# Mutating a nanobody against myoglobin

The target is myoglobin: MGLSDGEWQLVLNAWGKVETDVAGHGQEVLIRLFTGHPETLEKFDKFKHLKTEAEMKASEDLKKHGNTVLTALGGILKKKGHHEAEVKHLAESHANKHKIPVKYLEFISDAIIHVLHDKHPSDFGADAQAAMSKALELFRNEMAAQYKVLGFHG

The binder starts as this nanobody, numbered sequentially along its chain: QVQLQESGGGLVQAGGSLRLSCAASGRTSRIYAMGWFRKAPGKEREFVAAIKRLVPVTYYADSVKGRFAFSRDNAKNTVYLQMNSLKPEDTAVYYCVASLRYGDISSDDSYYSYWGQGTQVTVSS

This is the structural model for those sequences.
């Protein structure tokens, strides 16, 4: 099941808030991922030396990576579910480098929703949260499908 | 750092009700889920219930479904466990717990990084 036009409007309106500071939102998303799931750090050679949140906040590379992740995701969300080519490209470009399990994509999705809620509480209500959750699930489902095509079992 | 403070325990007769509260303080924005475990003498710690912070999704152990109701007040960083139709078997120390881990709520105690001091609930016959 896809999203309705109204649900996509909620998603894209919320994403407009992310776009006021993509790097800052991306930084916070990754910090929450890494502090809530320290095991995920082992998949990122550039970041596995970071031991504390203070070190993570000081990392220019982490903030840059967060910006890259949310910029790519934003492009995918703007396709409103017609994202097969964009997701294929993403999966192909990162398949052997990161080999990020679909489960970690679920953790990232949860982190995104929490960051949006905490940074934009008056602009990200229950309906927007549900719509974003559905959109991120569509993305994860397509990533899982592309991983299967590439032979990555994650 | 997250700190959890339980309240509302006590002595109650079978069939009665109690309402437990747990207030979270510190870095509460990182909490993904809150819940309750209980420990009775001679038994393993047992999952009771958990709730996600942002969505109205609540999980209950089978032994308390229909009798216990979990709710939250996010403005106060507080969760509540309404315990109705209490039985002597519900006698235990009840611990508030919190998790920073994303994904599906787990009944495994290792999912929860933060634990309160516990509050005694005693249900007499």
């Amino acid at each position: 099941m896809g999203l309705s036009d109204g649900e996509w409007q909620l998603v894209l309106n919320a994403w407009g808030k992310v776009e006021t500071d993509v790097a800052g939102h991306g930084q916070e998303v990754l910090i929450r991922l890494f502090t809530g799931h320290p095991e995920t750090l082992e998949k990122f050679d550039k970041f596995k030396h970071l031991k504390t949140e203070a070190e993570m906040k000081a990392s220019e590379d982490l903030k840059k990576h967060g910006n890259t992740v949310l910029t790519a995701l934003g492009g995918i969300l703007k396709k409103k579910g017609h994202h097969e080519a964009e997701v294929k490209h993403l999966a192909e470009s990162h398949a052997n480098k990161h080999k990020i399990p679909v489960k970690y994509l679920e953790f990232i999705s949860d982190a995104i929703i929490h960051v949006l809620h905490d940074k934009h509480p008056s602009d990200f209500g229950a309906d927007a949260q549900a719509a974003m959750s559905k959109a991120l699930e569509l993305f994860r489902n397509e990533m899982a499908a592309q991983y299967k095509v590439l032979g990555f079992h994650g | 750092q997250v700190q959890l403070q339980e309240s509302g325990g006590g002595l109650v007769q079978a069939g009665g009700s109690l309402r437990l509260s747990c207030a979270a303080s510190g870095r509460t924005s990182r909490i993904y889920a809150m819940g309750w475990f209980r420990k009775a003498p001679g038994k393993e710690r047992e999952f009771v219930a958990a709730i996600k912070r942002l969505v109205p999704v609540t999980y209950y152990a089978d032994s308390v479904k229909g009798r216990f109701a979990f709710s939250r007040d996010n403005a106060k960083n507080t969760v509540y466990l309404q315990m109705n139709s209490l039985k002597p078997e519900d006698t235990a120390v009840y611990y508030c717990v919190a998790s920073l881990r994303y994904g599906d709520i787990s009944s495994d105690d290792s999912y929860y990084s933060y634990w309160g001091q516990g509050t005694q609930v005693t249900v007499s016959s």

Every structure and outcome here is a computer's prediction about the interface, and none has been measured in a lab.

1. What does Arg101Gln do to the starting design? Arg101, in the binder's CDR3 loop, rests against and hydrogen-bonds to myoglobin's His37, and forms a salt bridge with its Glu39. The design ranks worse, so the start remains the running best. The variant cannot be placed reliably on the target. Glutamine can still hydrogen-bond, but it may lack the reach or charge that suits this spot.

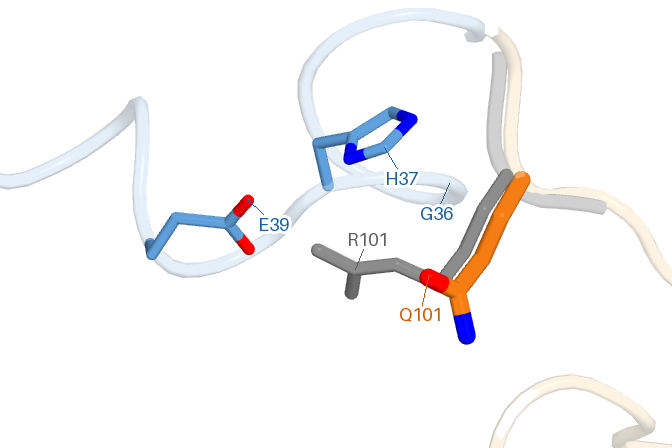
Arg101Gln beside myoglobin's His37 and Glu39, with the old side chain in gray, the new one in orange and target residues in blue. Each close-up shows one of several predicted models, with close polar atoms joined by dashes; the text follows the consensus of the predictions, so the two can differ.

2. How does Arg30Ser fare in CDR1? The binder's Arg30 makes salt bridges to target Glu28 and Glu53 while lying against the like-charged target Arg32. Serine comes out behind in the prediction and is dropped. Its contacts are uncertain, but such a small residue probably gives up both the charge pairing and the packing with nothing in return.

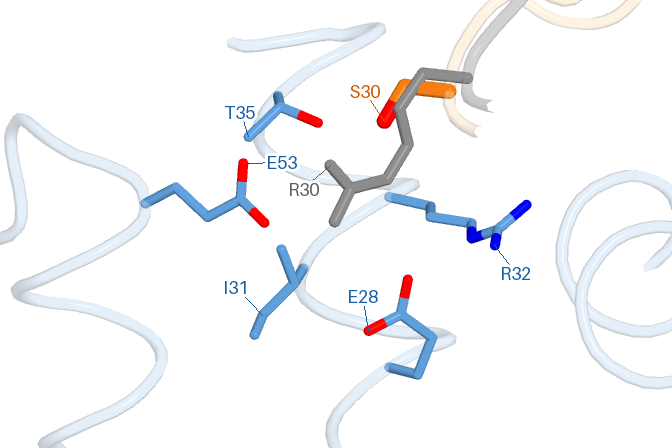
Arg30Ser with target Glu28, Arg32 and Glu53.

3. What about Arg101Ile, which puts a branched hydrocarbon where the binder's arginine meets target His37 and Glu39? This is a far poorer predicted binder than the running best. No dependable arrangement of the complex emerges. Isoleucine's side chain can form neither a hydrogen bond nor a salt bridge, which may make it a bad match for this polar patch.

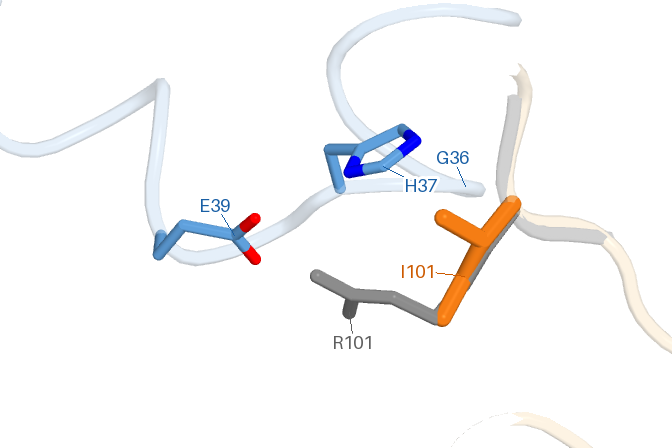
Arg101Ile, overlaid on the earlier design's pose, near target His37 and Glu39.

4. What happens with Ile31His/Arg53Lys? The binder's Ile31 only grazes target His114, whereas its Arg53, in CDR2, leans on and hydrogen-bonds to that histidine, pairs with target Asp118 and sits near target Arg32. The pair ranks far worse, and both mutations are discarded. The new contacts cannot be read with confidence. Lysine may fail to reproduce arginine's hydrogen bonding, or histidine may fit badly at position 31, but this design cannot separate the two.

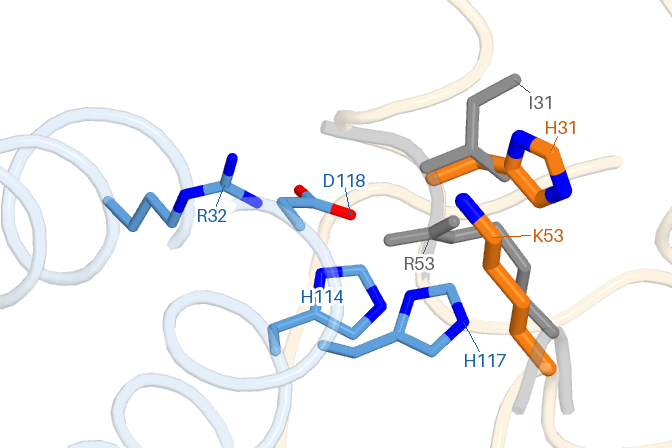
Ile31His/Arg53Lys with target Arg32, His114 and Asp118.

5. How does the interface respond to Ser29Arg? The binder's Ser29 is linked to target Arg32 by a backbone hydrogen bond. The modelled interface improves, and this becomes the running best. Arg29 now lies against target Asp118, though it also brings positive charge close to target Arg32. The longer side chain may offer enough extra surface, or general attraction to nearby acidic residues, to outweigh that repulsion.

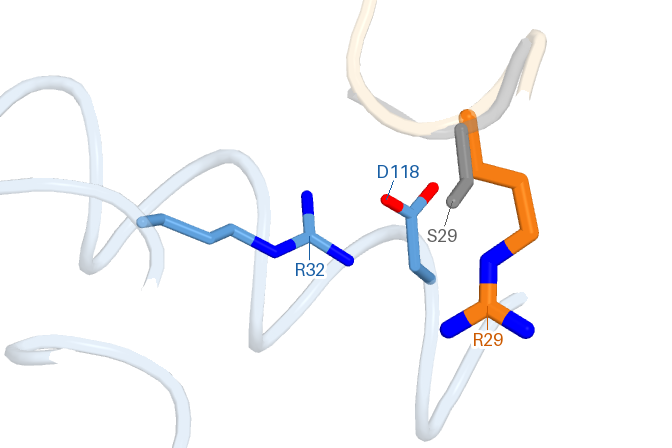
Ser29Arg with target Arg32 and Asp118.

6. With Arg29 carried forward, what does the charge reversal Arg30Glu do? The binder's Arg30 still pairs with target Glu28 and Glu53 and rests against target Arg32. The design falls far behind in the prediction. There is no trustworthy structure to inspect, but a carboxylate here would probably be repelled by the target's glutamates, whatever it gained from the neighboring arginine.

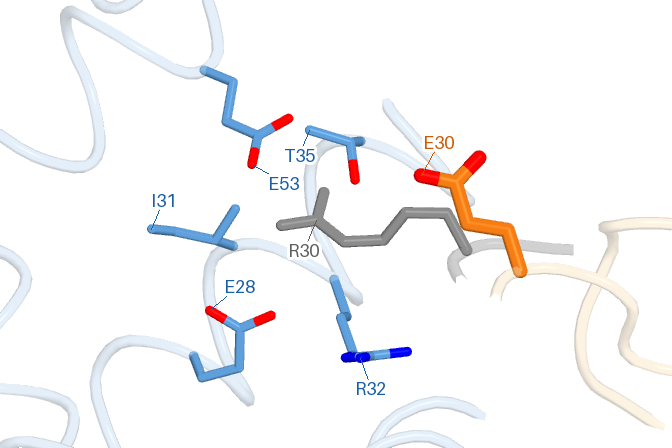
Arg30Glu near target Glu28, Arg32 and Glu53.

7. Does an aromatic ring suit the place where the binder's Arg101 meets target His37 and Glu39? Arg101Phe ranks far worse than the running best, and how it would sit on myoglobin is unclear. Phenylalanine can stack with histidine in principle, but this result, like the one for isoleucine, suggests that hydrophobic bulk is a poor substitute for arginine here.

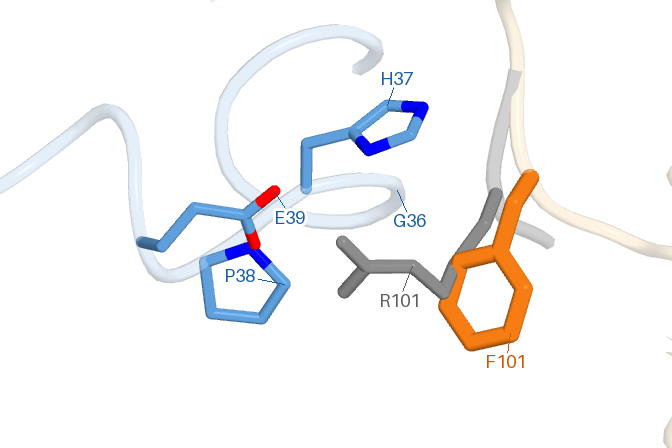
Arg101Phe beside target His37, Pro38 and Glu39.

8. What comes of Arg30Lys, which keeps the positive charge that the binder presents to target Glu28 and Glu53? The modelled interface deteriorates sharply, leaving no reliable picture of the contacts. Charge alone seems insufficient. Arginine's flat guanidinium group may span the glutamates and lie against target Arg32 in a way that lysine's compact amine cannot.

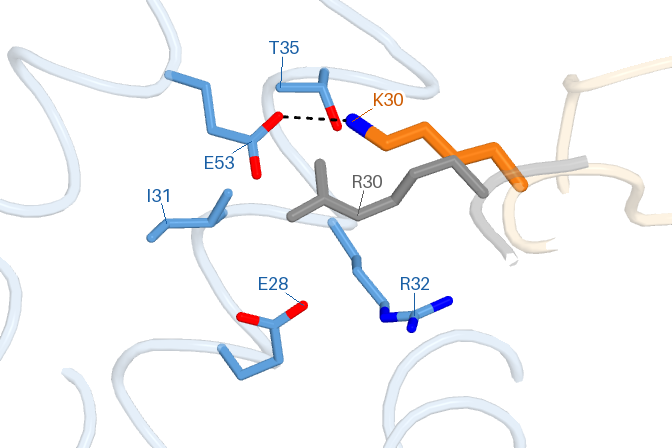
Arg30Lys with target Glu28, Arg32 and Glu53.

9. And Arg30Asn, a short neutral amide in place of the arginine that touches target Glu28, Arg32 and Glu53? It gives a poorer predicted binder, so the running best is unchanged. Asn30 only brushes target Thr35 and Glu53. The salt bridges and the packing against Arg32 are gone, and their uncompensated loss is the likely cost.

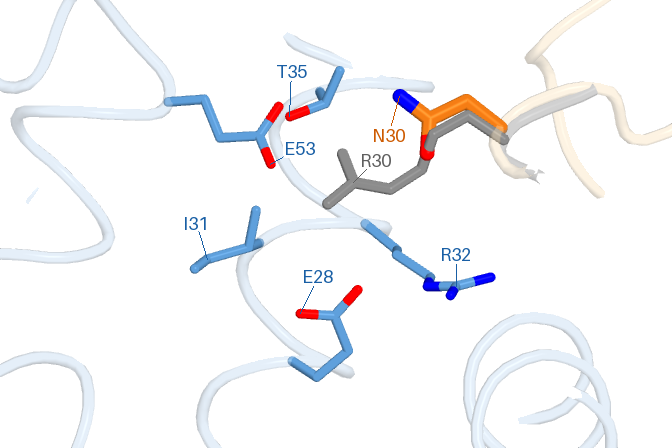
Arg30Asn near target Glu28, Arg32, Thr35 and Glu53.

10. How does Arg101Gln/Asp104Glu compare? The binder's Arg101 engages target His37 and Glu39, while its Asp104 now forms a salt bridge with target Lys103, close to the like-charged target Glu106. The design comes out far behind in the prediction, with no settled placement on the target. Arg101Gln ranks worse alone in the starting design and probably contributes. The longer acid may add to the damage, but it is never tested separately.

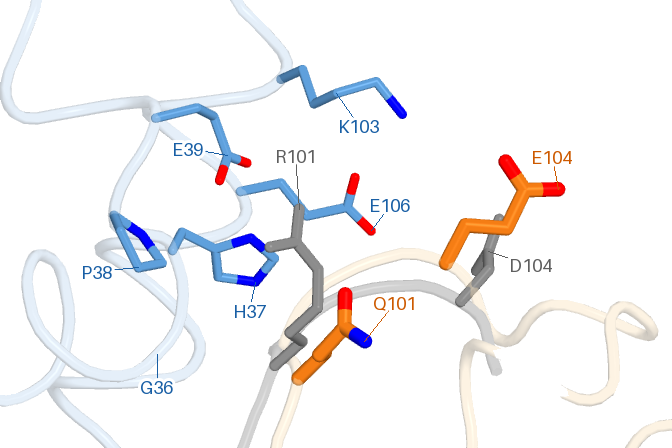
Arg101Gln/Asp104Glu with target His37, Glu39, Lys103 and Glu106.

11. What follows when Arg27Gln/Arg30Leu takes two positive charges out of CDR1? The binder's Arg27 pairs with target Glu53 near the like-charged target Lys57, and its Arg30 bridges target Glu28 and Glu53 beside target Arg32. The design ranks better and becomes the running best. Gln27 hydrogen-bonds to Glu53, and Leu30 lies against Arg32 without repelling it. Meanwhile, the binder's Arg29 leaves target Asp118, settles against Arg32 and takes over the salt bridges to Glu28 and Glu53. The loop thus seems to keep its charge pairing with less crowding of positive groups, although neither mutation can be credited alone.

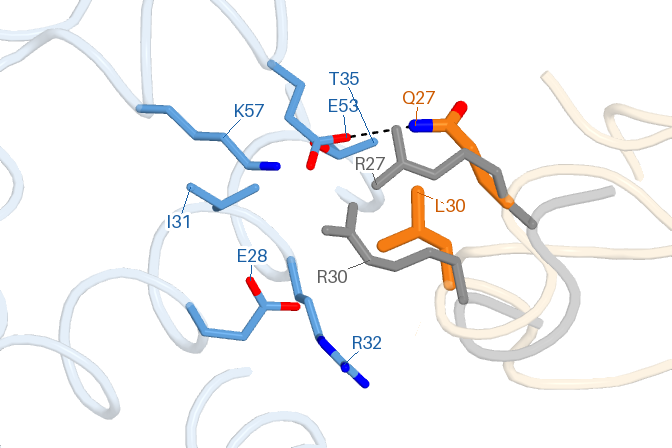
Arg27Gln/Arg30Leu with target Glu28, Arg32, Glu53 and Lys57.

12. What is the effect of Tyr102Met? The binder's Tyr102 nestles among target Arg32, His37, Phe107, Asp110, Ala111 and His114, with a backbone hydrogen bond to His37. Methionine comes out ahead in the prediction and joins the running best. It keeps all of those contacts except His114. Elsewhere, binder Tyr32 gains a hydrogen bond to target Arg32, binder Lys52 a salt bridge to target Asp110, and binder Leu54 a contact with target Gln129. In exchange, binder Gln27 loses its hydrogen bond to target Glu53, and binder Arg29 stops pairing with target Glu28 and resting on Arg32. A slimmer, flexible side chain may fit this pocket more easily and let the surrounding loops resettle.

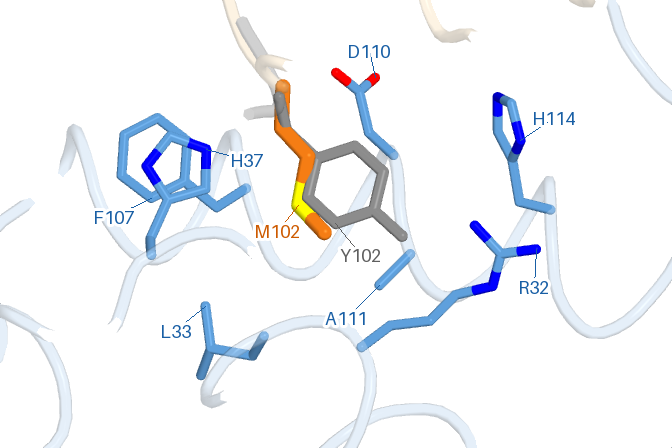
Tyr102Met among target Arg32, His37, Phe107, Asp110, Ala111 and His114.

13. Now that the binder's Arg101 makes only glancing contact with target His37, how does Arg101Phe fare? It ranks far worse, and arginine stays. The ring does settle against His37, so the contacts do not explain the result. They also show that losing the salt bridge to target Glu39 cannot be the whole story at this position, since the running best already lacks it.

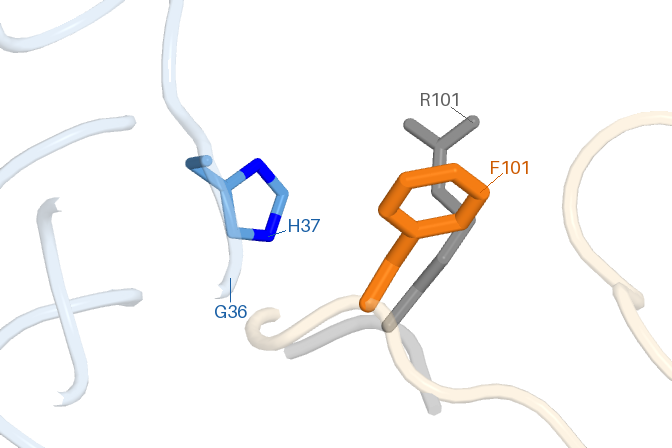
Arg101Phe beside target Gly36 and His37.

14. What does Leu54Gln change in CDR2? The binder's Leu54 lies across target Ile113, His114, His117 and Gln129. The modelled interface deteriorates greatly, so leucine is retained. Of those partners Gln54 keeps only His117, and the nanobody shifts on the target. Its Gln27 regains target Glu53 and its Arg29 pairs with target Glu28 and Glu53, but its Tyr32, Lys52 and Val55 lose their respective links to target Arg32, Asp110 and Ile113. Leucine probably provides a nonpolar anchor on these helices that a polar amide cannot.

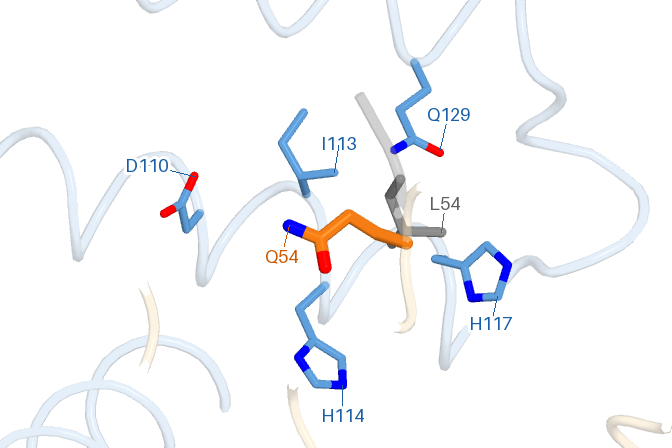
Leu54Gln with target Ile113, His114, His117 and Gln129.

15. What if Arg29Gly removes a side chain altogether? In the running best, the binder's Arg29 makes a backbone hydrogen bond to target Arg32 and holds a like charge near it. The glycine variant is a poorer predicted binder and is set aside. The hydrogen bond survives and the repulsion disappears, so the contacts leave this outcome unexplained. Glycine may loosen the loop, or arginine may contribute longer-range attraction to the target's acidic residues.

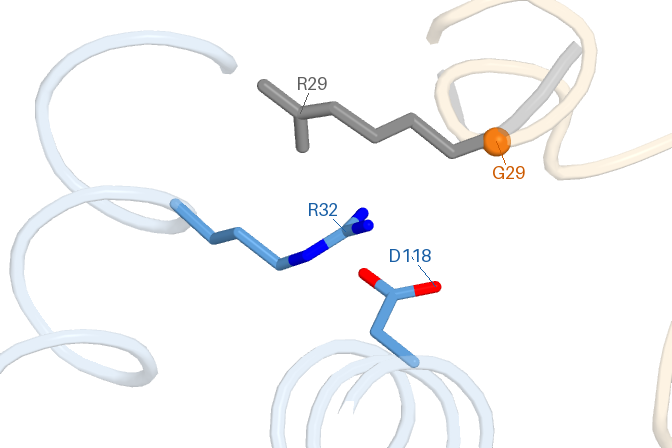
Arg29Gly near target Arg32 and Asp118.

16. Where does Leu54Ser/Gly103Asp land? The binder's Leu54 covers the patch around target Ile113 and His117, and its Gly103 makes a backbone hydrogen bond to target Asp110. The design comes out far behind in the prediction, and its placement is too uncertain to describe. Serine would probably leave the patch uncovered, while aspartate would add bulk and negative charge next to Asp110. Either or both could be responsible.

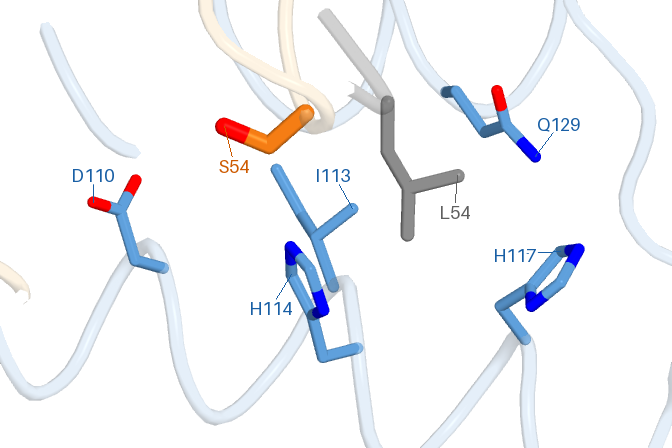
Leu54Ser, overlaid on the earlier design's pose, with target Asp110, Ile113, His114, His117 and Gln129.

The overall best is design 12, which carries Arg27Gln/Ser29Arg/Arg30Leu/Tyr102Met. It ranks far better than the start, and its interface is predicted with confidence.

Its sequence is: QVQLQESGGGLVQAGGSLRLSCAASGQTRLIYAMGWFRKAPGKEREFVAAIKRLVPVTYYADSVKGRFAFSRDNAKNTVYLQMNSLKPEDTAVYYCVASLRMGDISSDDSYYSYWGQGTQVTVSS

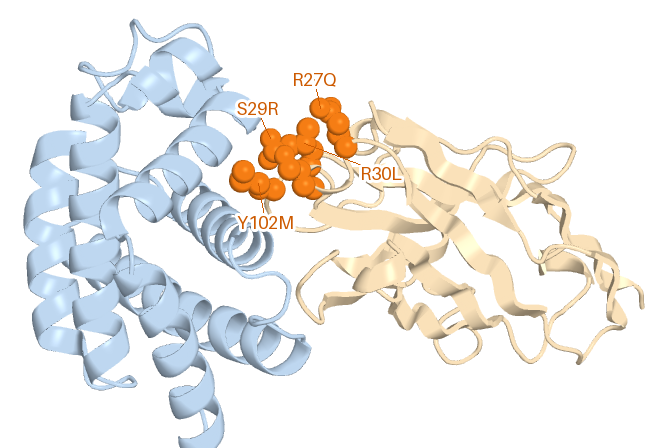
The whole final complex, with myoglobin in pale blue, the nanobody in pale orange and the side chains that differ from the start as orange spheres.

Against myoglobin, the predictions favor a binder with nonpolar anchors in CDR3 and CDR2. At binder position 102, flexible methionine is preferred to tyrosine in the pocket formed by target Arg32, His37, Phe107, Asp110 and Ala111. At position 54, leucine covers target Ile113, His114, His117 and Gln129, and the binder's Val55 and Pro56 extend that surface to target Ser133 and Ala130. Polar contacts surround these anchors: target Asp110 pairs with binder Lys52 and hydrogen-bonds to the backbone of binder Gly103, while target Arg32 hydrogen-bonds with binder Tyr32 and, through a backbone bond, with binder Arg29.

In CDR1, the favored combination is arginine at 29 with neutral glutamine at 27 and leucine at 30. The predictions argue against serine, asparagine, lysine or glutamate at 30, glycine at 29 and a polar residue at 54. They also disfavor the double mutations involving positions 31 and 53, 101 and 104, or 54 and 103, without apportioning blame within each pair. At position 101 they prefer arginine to every replacement tried, especially the hydrophobic ones, even when it appears to make little contact with the target.